# Computational notebook: a helical minibinder for ribosomal protein uL24

The target is the large ribosomal subunit protein uL24 from a Chloroflexota bacterium.

Target sequence: MAAKIKKDDTVQILSGRDRGRRGDVRHIINKKGRAIVDGLNIVKRHRRSRSAQEASEIVEMESPIDLSNLSLVCHICDKPTRVGFRFLNDERKVRFCKRCEESID

Starting binder: SPEEALRRYNEYRAQVRETKARLQALFPQVLRIRAALKGTSSREERARLNRQIAAIRVEHDRLNRLVYRLKRLARAAMQ

Backbone model:
Amino acid sequence: MAAKIKKDDTVQILSGRDRGRRGDVRHIINKKGRAIVDGLNIVKRHRRSRSAQEASEIVEMESPIDLSNLSLVCHICDKPTRVGFRFLNDERKVRFCKRCEESID
Amino acid sequence: SPEEALRRYNEYRAQVRETKARLQALFPQVLRIRAALKGTSSREERARLNRQIAAIRVEHDRLNRLVYRLKRLARAAMQ
Repeated sequence: MAAKIKKDDTVQILSGRDRGRRGDVRHIINKKGRAIVDGLNIVKRHRRSRSAQEASEIVEMESPIDLSNLSLVCHICDKPTRVGFRFLNDERKVRFCKRCEESID
Repeated sequence: SPEEALRRYNEYRAQVRETKARLQALFPQVLRIRAALKGTSSREERARLNRQIAAIRVEHDRLNRLVYRLKRLARAAMQ
């Protein structure tokens, strides 16, 4: 199946605490159908020290998001959209925005 | 240096914004031409309108590829 969301796409998260927020895809985790998106799905993790410090540190990092919870944001009409595919003159398949009907690739 | 890397990143991100704005500016032109195509049955006028759309699509493709290239450059600047 051709990929609807790729690295460097702008996407909008569809549900959860970040609903409606946008970010650029950092990379796709194909095996699990997930993506890391800059600035989205940030979680806090405790980083422990076993030294005499015993201090814990909270770090923030992006956690993977299921592709089903992301929508491509078309950079032409600036709206979340469904993605279609069509062939160019050299038989290359490209994505297009089903909302404004312009090619995204 | 980290300061230089951030400066280059910001420069590329600014170019991404500018390029997206140019793409968005093409959209009203496409809409007008598409509307005109629906309203005409003249073969000659349709051919003229299709040539205008073809020219806009060339620029659209160029700008589209530029957006992605600039995003890649921005990421590379931060490495």

Every structure and every effect on binding described here was computed; none of it was measured in a laboratory.

## Arg72→His

The starting design served as the first reference. Its Arg72, on the binder's second helix, made only slight contact with the target's Asp8. The change to His was predicted to impair binding, and the reference stayed as it was. The model did not settle on a reliable placement for this variant, so its new contacts cannot be read. A likely reason is the loss of a full positive charge near an acidic target residue, since His is mostly neutral at ordinary pH.

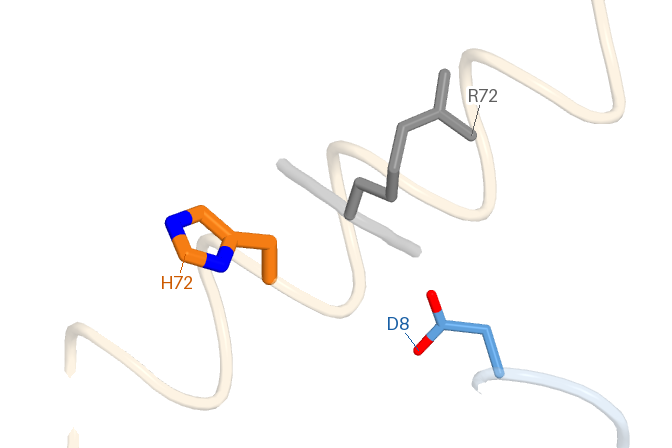
Close-up of Arg72→His, with the old side chain in gray, the new one in orange and the target's Asp8 in blue. Only one of the repeated predictions is pictured each time, with dashes for its possible hydrogen bonds; the text counts only contacts that most of the models share.

## Phe27→His

Phe27 sat on the binder's first helix, packed against the target's Ile76 and Cys100. With His in its place, predicted affinity rose by a large margin, and His27 was carried into the new reference. It kept both of those contacts, and added packing and a hydrogen bond to the target's Glu102. Two contacts were lost nearby: the salt bridge from binder Arg34 to Glu102, and the hydrogen bond from binder His60 to the backbone of the target's Ser103. The gain probably reflects a ring that can still pack while also offering a polar partner to an acidic residue.

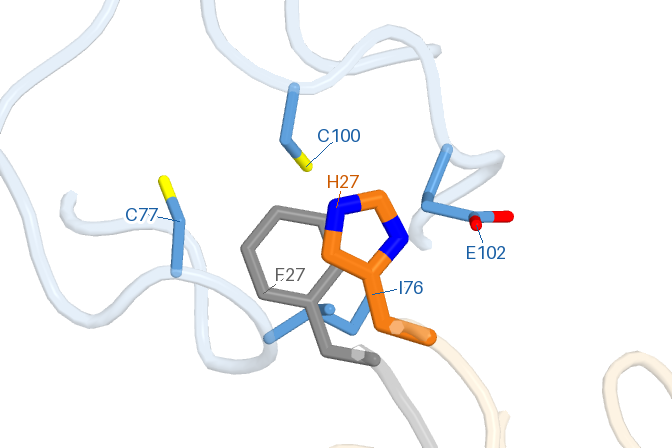
Close-up of Phe27→His beside the target's Ile76, Cys77, Cys100 and Glu102.

## Arg34→His, Asn64→His, Lys71→Met and Arg75→Phe

Four changes were made together. On helix 1, Arg34 made slight contact with the target's Glu101. The other three lay on helix 2. Asn64 hydrogen-bonded to the target's His75 and to the backbone of Ser103 and Asp105, and packed against Ile104 and Asp105. Lys71 formed a salt bridge with the target's Asp24, hydrogen-bonded to Thr10 and the backbone of Asp8, and packed on Asp8. Arg75 formed salt bridges with the target's Asp8 and Asp38, hydrogen-bonded to the backbone of Val25, and packed on Arg26, although like charges on Lys7 and Arg26 were close.

The set was predicted to be severely damaging, so the reference was kept. No trustworthy pose emerged. Removing positive charge opposite several target aspartates probably contributed, but the four effects cannot be separated.

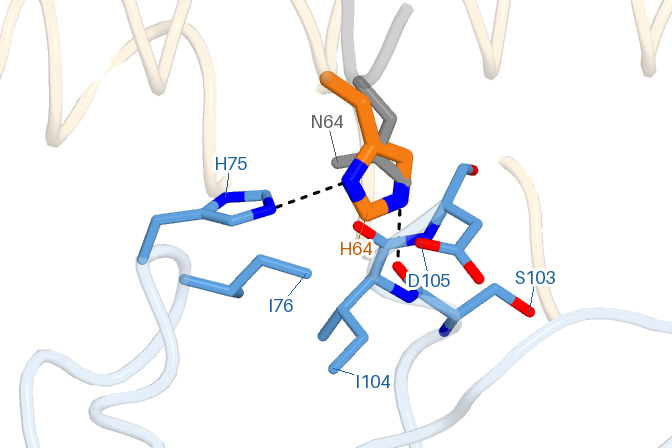
Close-up of Asn64→His, one of the four changes, near the target's His75, Ile76, Ser103, Ile104 and Asp105.

## Glu18→Arg, Gln24→Arg, His27→Thr and Asp61→Arg

Glu18 had no lasting contact with the target. Gln24 hydrogen-bonded to the backbone of the target's His75 and packed on Ile76. His27 held its contacts with Ile76, Cys100 and Glu102, and Asp61, on helix 2, formed a salt bridge with the target's Arg92.

Together, these changes were predicted to impair binding, and none was kept. Arg24 moved to pack on the target's Asp78, while Thr27 retained only Ile76, through packing and a backbone hydrogen bond. Arg61 lost the salt bridge and made just a slight contact with Asp105. Binder Arg34 regained its salt bridge with Glu102, which evidently did not compensate. Placing a positive charge where an acid had faced Arg92 is one plausible cause, though the set does not isolate it.

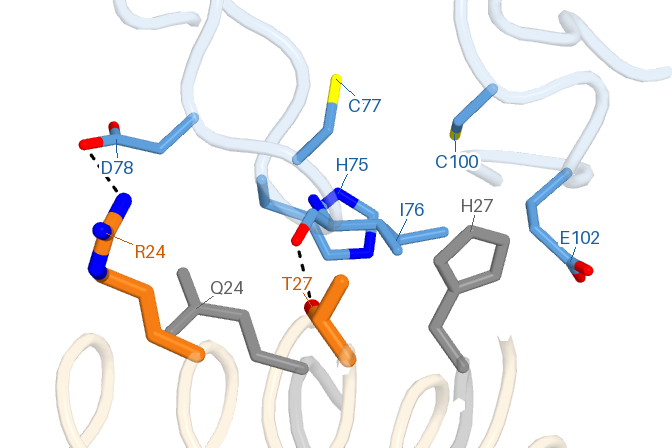
Close-up of His27→Thr and Gln24→Arg around the target's His75, Ile76, Cys77, Asp78, Cys100 and Glu102.

## Pro28→Arg

Pro28, next to His27 on the binder's first helix, had no steady contact with the target. The change to Arg was predicted to be advantageous, and it was carried forward. Arg28 did not reach the target either. The one difference at the interface was that binder His60 recovered its hydrogen bond to the backbone of the target's Ser103. The contacts do not fully explain the gain.

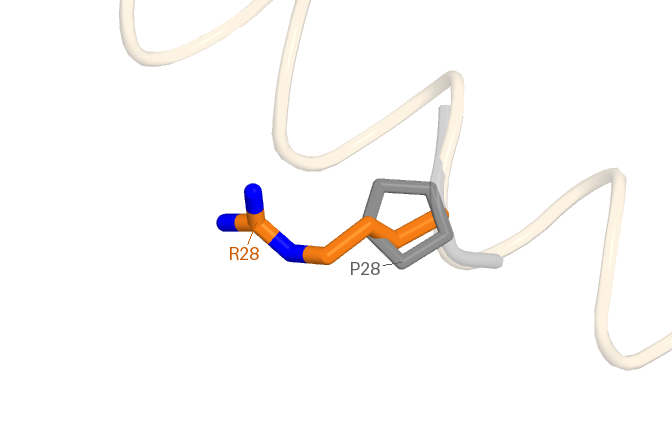
Close-up of Pro28→Arg, with no target residue close enough to be drawn.

## Arg13→Asn, Lys20→Arg, Asn64→Leu and Tyr68→Pro

On helix 1, Arg13 formed a salt bridge with the target's Asp24, and Lys20 packed on His75. On helix 2, Asn64 held its hydrogen bonds and packing around His75, Ser103, Ile104 and Asp105, while Tyr68 packed on the target's Asp8 and hydrogen-bonded to Asp9 and Arg95.

Predicted affinity fell sharply, and the reference was unchanged. The variant had no dependable pose. Proline commonly disrupts helices, and Leu cannot replace the hydrogen bonds of Asn64's side chain; either may have mattered, but the blame cannot be divided.

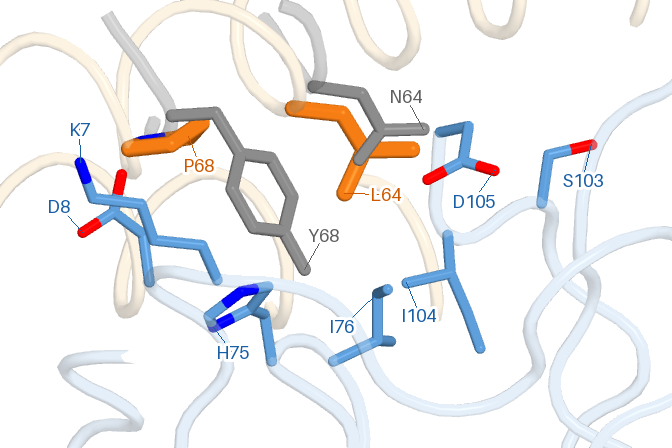
Close-up of Asn64→Leu and Tyr68→Pro near the target's Lys7, Asp8, His75, Ile76, Ser103, Ile104 and Asp105.

## Asp61→Glu

In the reference, Asp61 formed a salt bridge with the target's Arg92. Changing it to Glu was predicted to be neutral, and Asp stayed in the reference. Glu61 packed on the target's Leu88 instead of holding the salt bridge. The longer side chain keeps the negative charge, which may be why the exchange cost nothing.

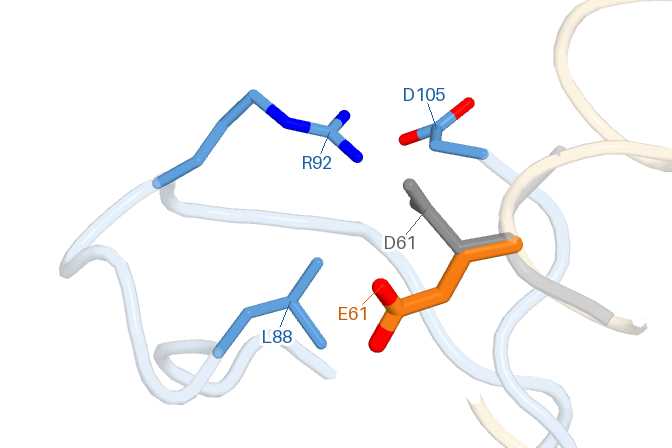
Close-up of Asp61→Glu with the target's Leu88, Arg92 and Asp105.

## Lys20→Thr

Lys20 packed on the target's His75. Its replacement by Thr was predicted to be tolerated, with essentially no effect, and was not carried forward. Thr20 still packed on His75, and binder Arg57 gained a salt bridge with the target's Glu102. The positive charge at position 20 therefore seems dispensable.

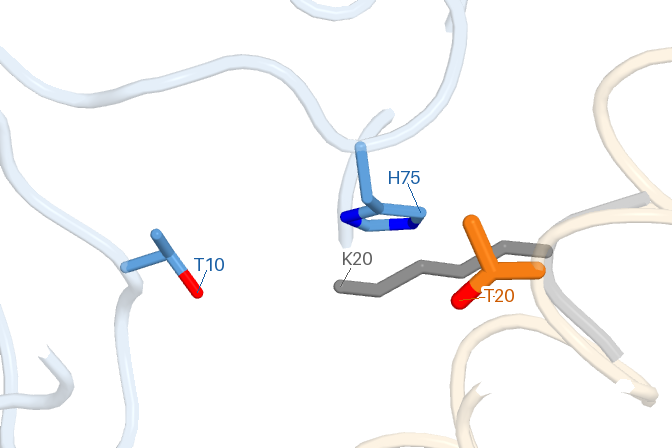
Close-up of Lys20→Thr with the target's Thr10 and His75.

## Gln24→Met, Val30→Leu, Tyr68→Arg and Arg72→Val

Gln24 bonded to the backbone of the target's His75 and packed on Ile76. Val30, also on helix 1, lightly touched Glu102. Tyr68 engaged Asp8, Asp9 and Arg95, and Arg72 lay at the edge of Asp8.

This combination was predicted to be highly damaging and was dropped. Its pose could not be trusted. One possible factor is Arg68, which would bring a positive charge toward the target's Arg95 and lacks the aromatic ring of Tyr, but the other changes may have contributed.

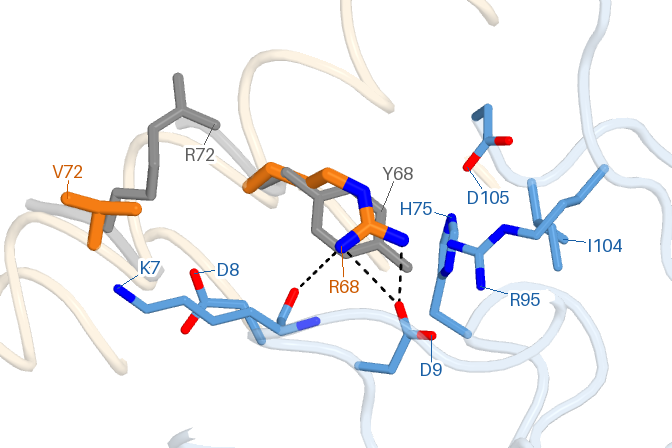
Close-up of Tyr68→Arg and Arg72→Val near the target's Lys7, Asp8, Asp9, His75, Arg95, Ile104 and Asp105.

## His27→Asn

His27 packed on the target's Ile76, Cys100 and Glu102 and hydrogen-bonded to Glu102. Asn at this position was predicted to impair binding greatly, so His27 remained. The model offered no reliable pose. Asn is polar but smaller and has no aromatic ring, which suggests that polarity alone is not enough here.

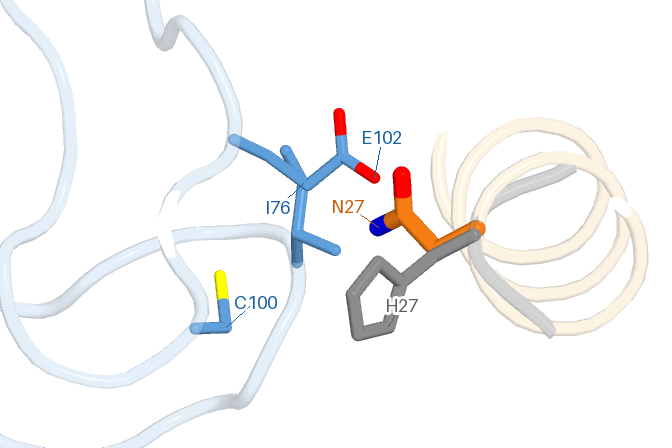
Close-up of His27→Asn, laid onto the earlier design's pose, with the target's Ile76, Cys100 and Glu102.

## Arg13→Lys, Gln24→His, Val30→Tyr and Arg72→Tyr

Arg13 paired with the target's Asp24, Gln24 contacted His75 and Ile76, Val30 brushed Glu102, and Arg72 brushed Asp8.

Binding was predicted to be strongly impaired, and the reference stood. Again no pose was dependable. Lys13 preserved the positive charge, so the loss may lie with the other changes, perhaps the bulky Tyr side chains; nothing here singles one out.

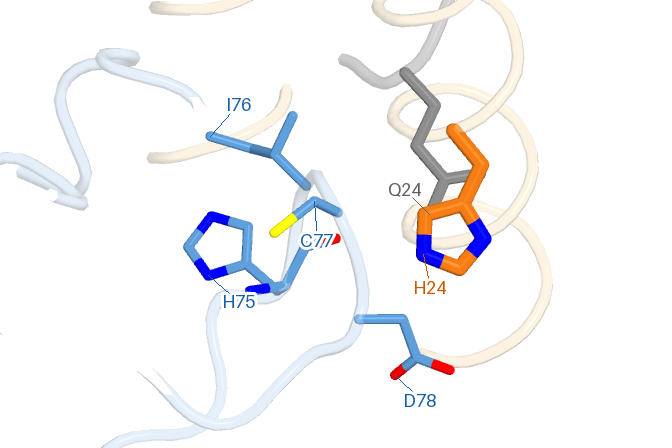
Close-up of Gln24→His, one of the four changes, with the target's His75, Ile76, Cys77 and Asp78.

## Val30→Gly

Val30 made only marginal contact with the target's Glu102. The change to Gly was predicted to make little difference, and Val was retained. Gly30 had no steady target contact, and binder His27 no longer packed on the target's Cys100. Since Val30 contributed so little contact, there was little to lose by trimming it.

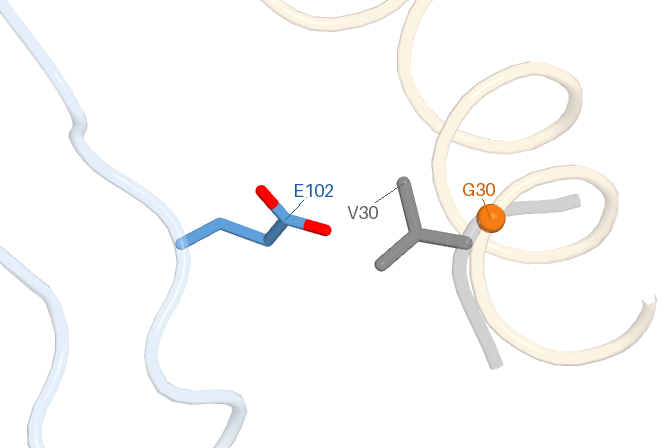
Close-up of Val30→Gly beside the target's Glu102.

## Asn64→Lys

Asn64 hydrogen-bonded to the target's His75 and to the backbone of Ser103 and Asp105, and packed on Ile104 and Asp105. With Lys there, predicted affinity fell steeply, and Asn was kept. Lys64 still bonded to both backbone sites and packed on His75, but lost the His75 hydrogen bond and the packing on Ile104 and Asp105. Binder His60 also lost its bond to Ser103. New contacts arose elsewhere, including a salt bridge from binder Arg57 to Glu102. A longer, charged side chain probably suits this site poorly, though the size of the drop exceeds what the contacts explain.

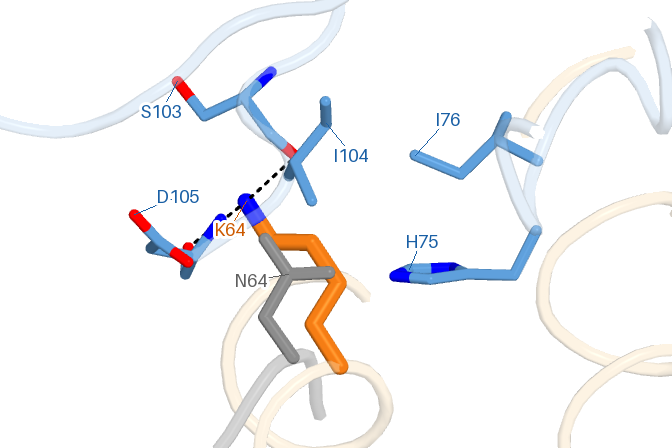
Close-up of Asn64→Lys with the target's His75, Ile76, Ser103, Ile104 and Asp105.

## Lys20→Ile, Ala36→Arg, His60→Met and Asp61→Glu

Lys20 packed on the target's His75, and Ala36, on helix 1, had no steady contact. His60, on helix 2, packed on Ile76 and Glu102 and hydrogen-bonded to the backbone of Ser103. Asp61 paired with Arg92.

The set was predicted to improve binding, and all four changes entered the reference. Ile20 still packed on His75, Met60 kept its packing but gave up the Ser103 bond, and Glu61 packed on Leu88. Arg36 made no steady contact, while binder Arg57 gained a salt bridge with Glu102. Asp61→Glu had been neutral alone, so the gain probably arose from the other changes or from the combination.

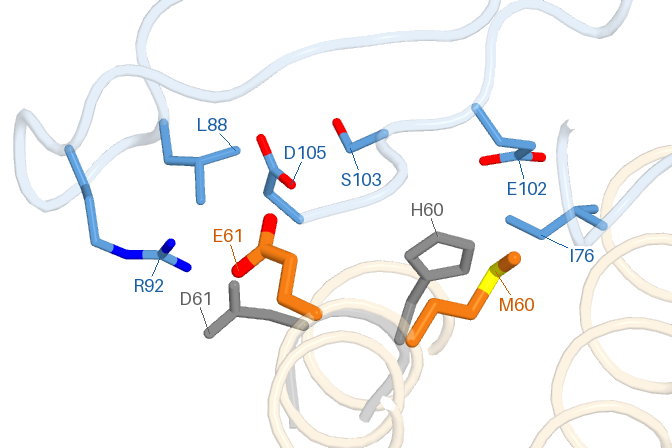
Close-up of His60→Met and Asp61→Glu with the target's Ile76, Leu88, Arg92, Glu102, Ser103 and Asp105.

## Lys71→Asn

Lys71 formed a salt bridge with the target's Asp24, hydrogen-bonded to Thr10 and the backbone of Asp8, and packed on Asp8. Asn was predicted to impair binding, and Lys stayed. Asn71 only packed on Asp8. Binder Tyr68 lost its contacts with Asp8, Asp9 and Arg95, while binder Arg75 gained packing on Lys7. The shorter, uncharged side chain probably cannot replace the salt bridge.

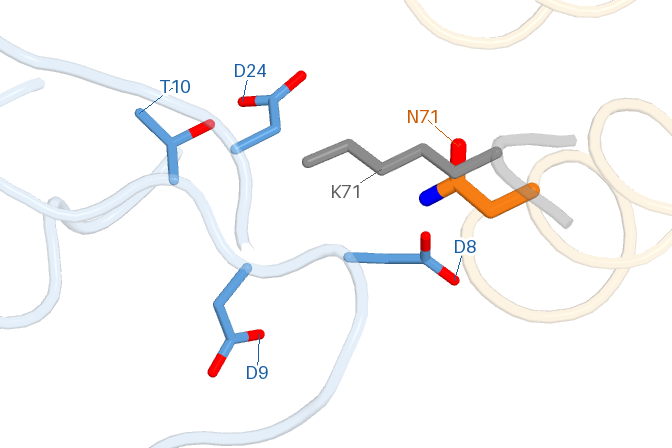
Close-up of Lys71→Asn with the target's Asp8, Asp9, Thr10 and Asp24.

## Val30→Lys, Glu61→His, Lys71→Asn and Arg75→Asn

Val30 barely met the target's Glu102, and Glu61 packed on Leu88. Lys71 engaged Asp8, Thr10 and Asp24, and Arg75 bridged Asp8 and Asp38 while contacting Val25 and Arg26.

The combination was predicted to be extremely damaging, and the reference was unaltered. No credible pose was found. Two positive charges facing target aspartates were removed at once, a probable contributor, though not an isolated one.

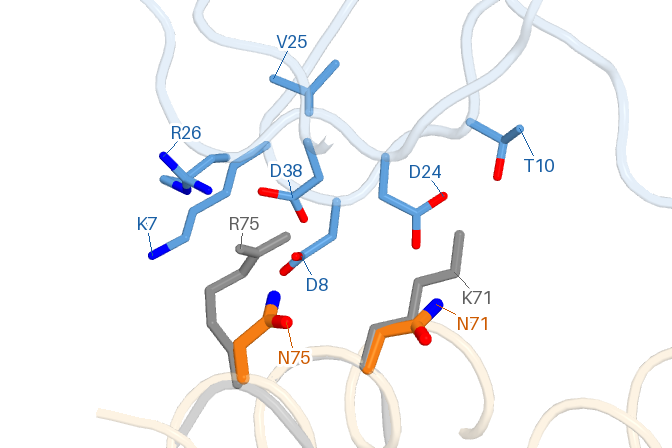
Close-up of Arg75→Asn and Lys71→Asn, laid onto the earlier design's pose, with the target's Lys7, Asp8, Thr10, Asp24, Val25, Arg26 and Asp38.

## Lys71→Asp

Here the same Lys71, with its contacts to the target's Asp8, Thr10 and Asp24, was changed to an acid. Predicted affinity fell, and Lys was retained. Asp71 had no steady target contact. Binder Arg13 lost its salt bridge with Asp24, and binder Tyr68 lost its contacts with Asp8 and Asp9, although binder Arg75 gained packing on Asp8. Repulsion between Asp71 and the target's acidic residues is the likely reason.

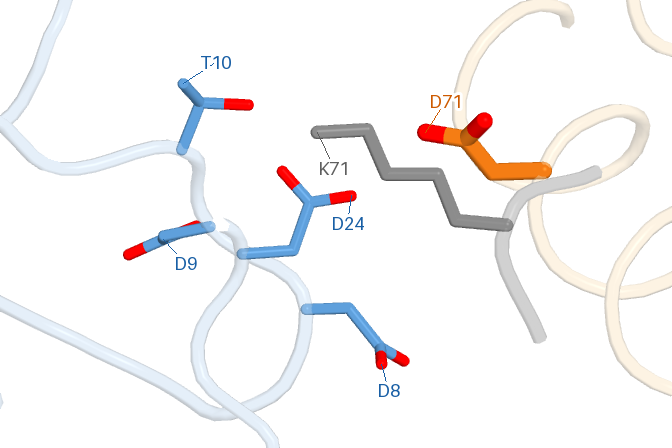
Close-up of Lys71→Asp with the target's Asp8, Asp9, Thr10 and Asp24.

## The final design

The best design overall was the reference carrying Lys20→Ile, Phe27→His, Pro28→Arg, Ala36→Arg, His60→Met and Asp61→Glu. It was predicted to bind far better than the starting design, with a confident modelled interface.

Final binder: SPEEALRRYNEYRAQVRETIARLQALHRQVLRIRARLKGTSSREERARLNRQIAAIRVEMERLNRLVYRLKRLARAAMQ

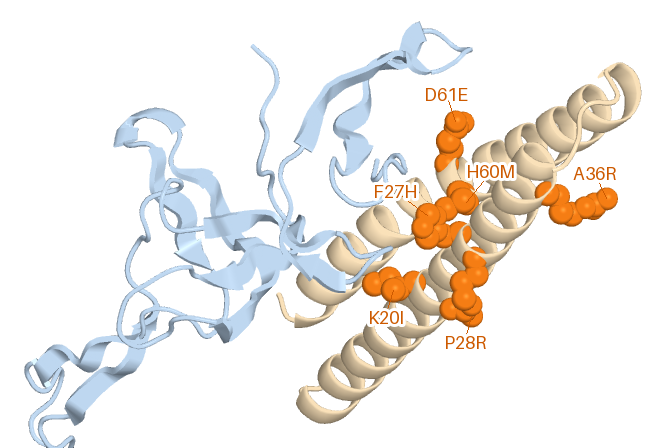
The whole final complex, with the target in pale blue, the binder in pale orange and the side chains that differ from the start as orange spheres.

## What this target wants from a binder

The predictions favor a positively charged patch against the target's Asp8, Asp24 and Asp38. Lys71 is its best-supported member: both Asn and Asp were worse there when tried alone. Arg13 and Arg75 make fitting salt bridges, but were changed only in combinations. Arg72 is also better kept than changed to His, despite its slight contact.

Around the target's Ile76, Cys100 and Glu102, the predictions favor an aromatic side chain that can also hydrogen-bond. His27 did far better than Phe and Asn in single changes. At position 64, Asn suits the mix of polar and packing contacts near His75 and Ser103 to Asp105, and Lys is best avoided. Tyr68 and Gln24 have fitting contacts as well, but their replacements were never tested alone.

Other positions look more flexible. Position 20 needs only something that packs on His75, Val30 can be trimmed to Gly, and position 61 accepts either acid; Arg and His there appeared only in losing sets. Arg28 is favored without a clear contact to explain it, while the separate merits of Ile20, Arg36 and Met60 remain unresolved.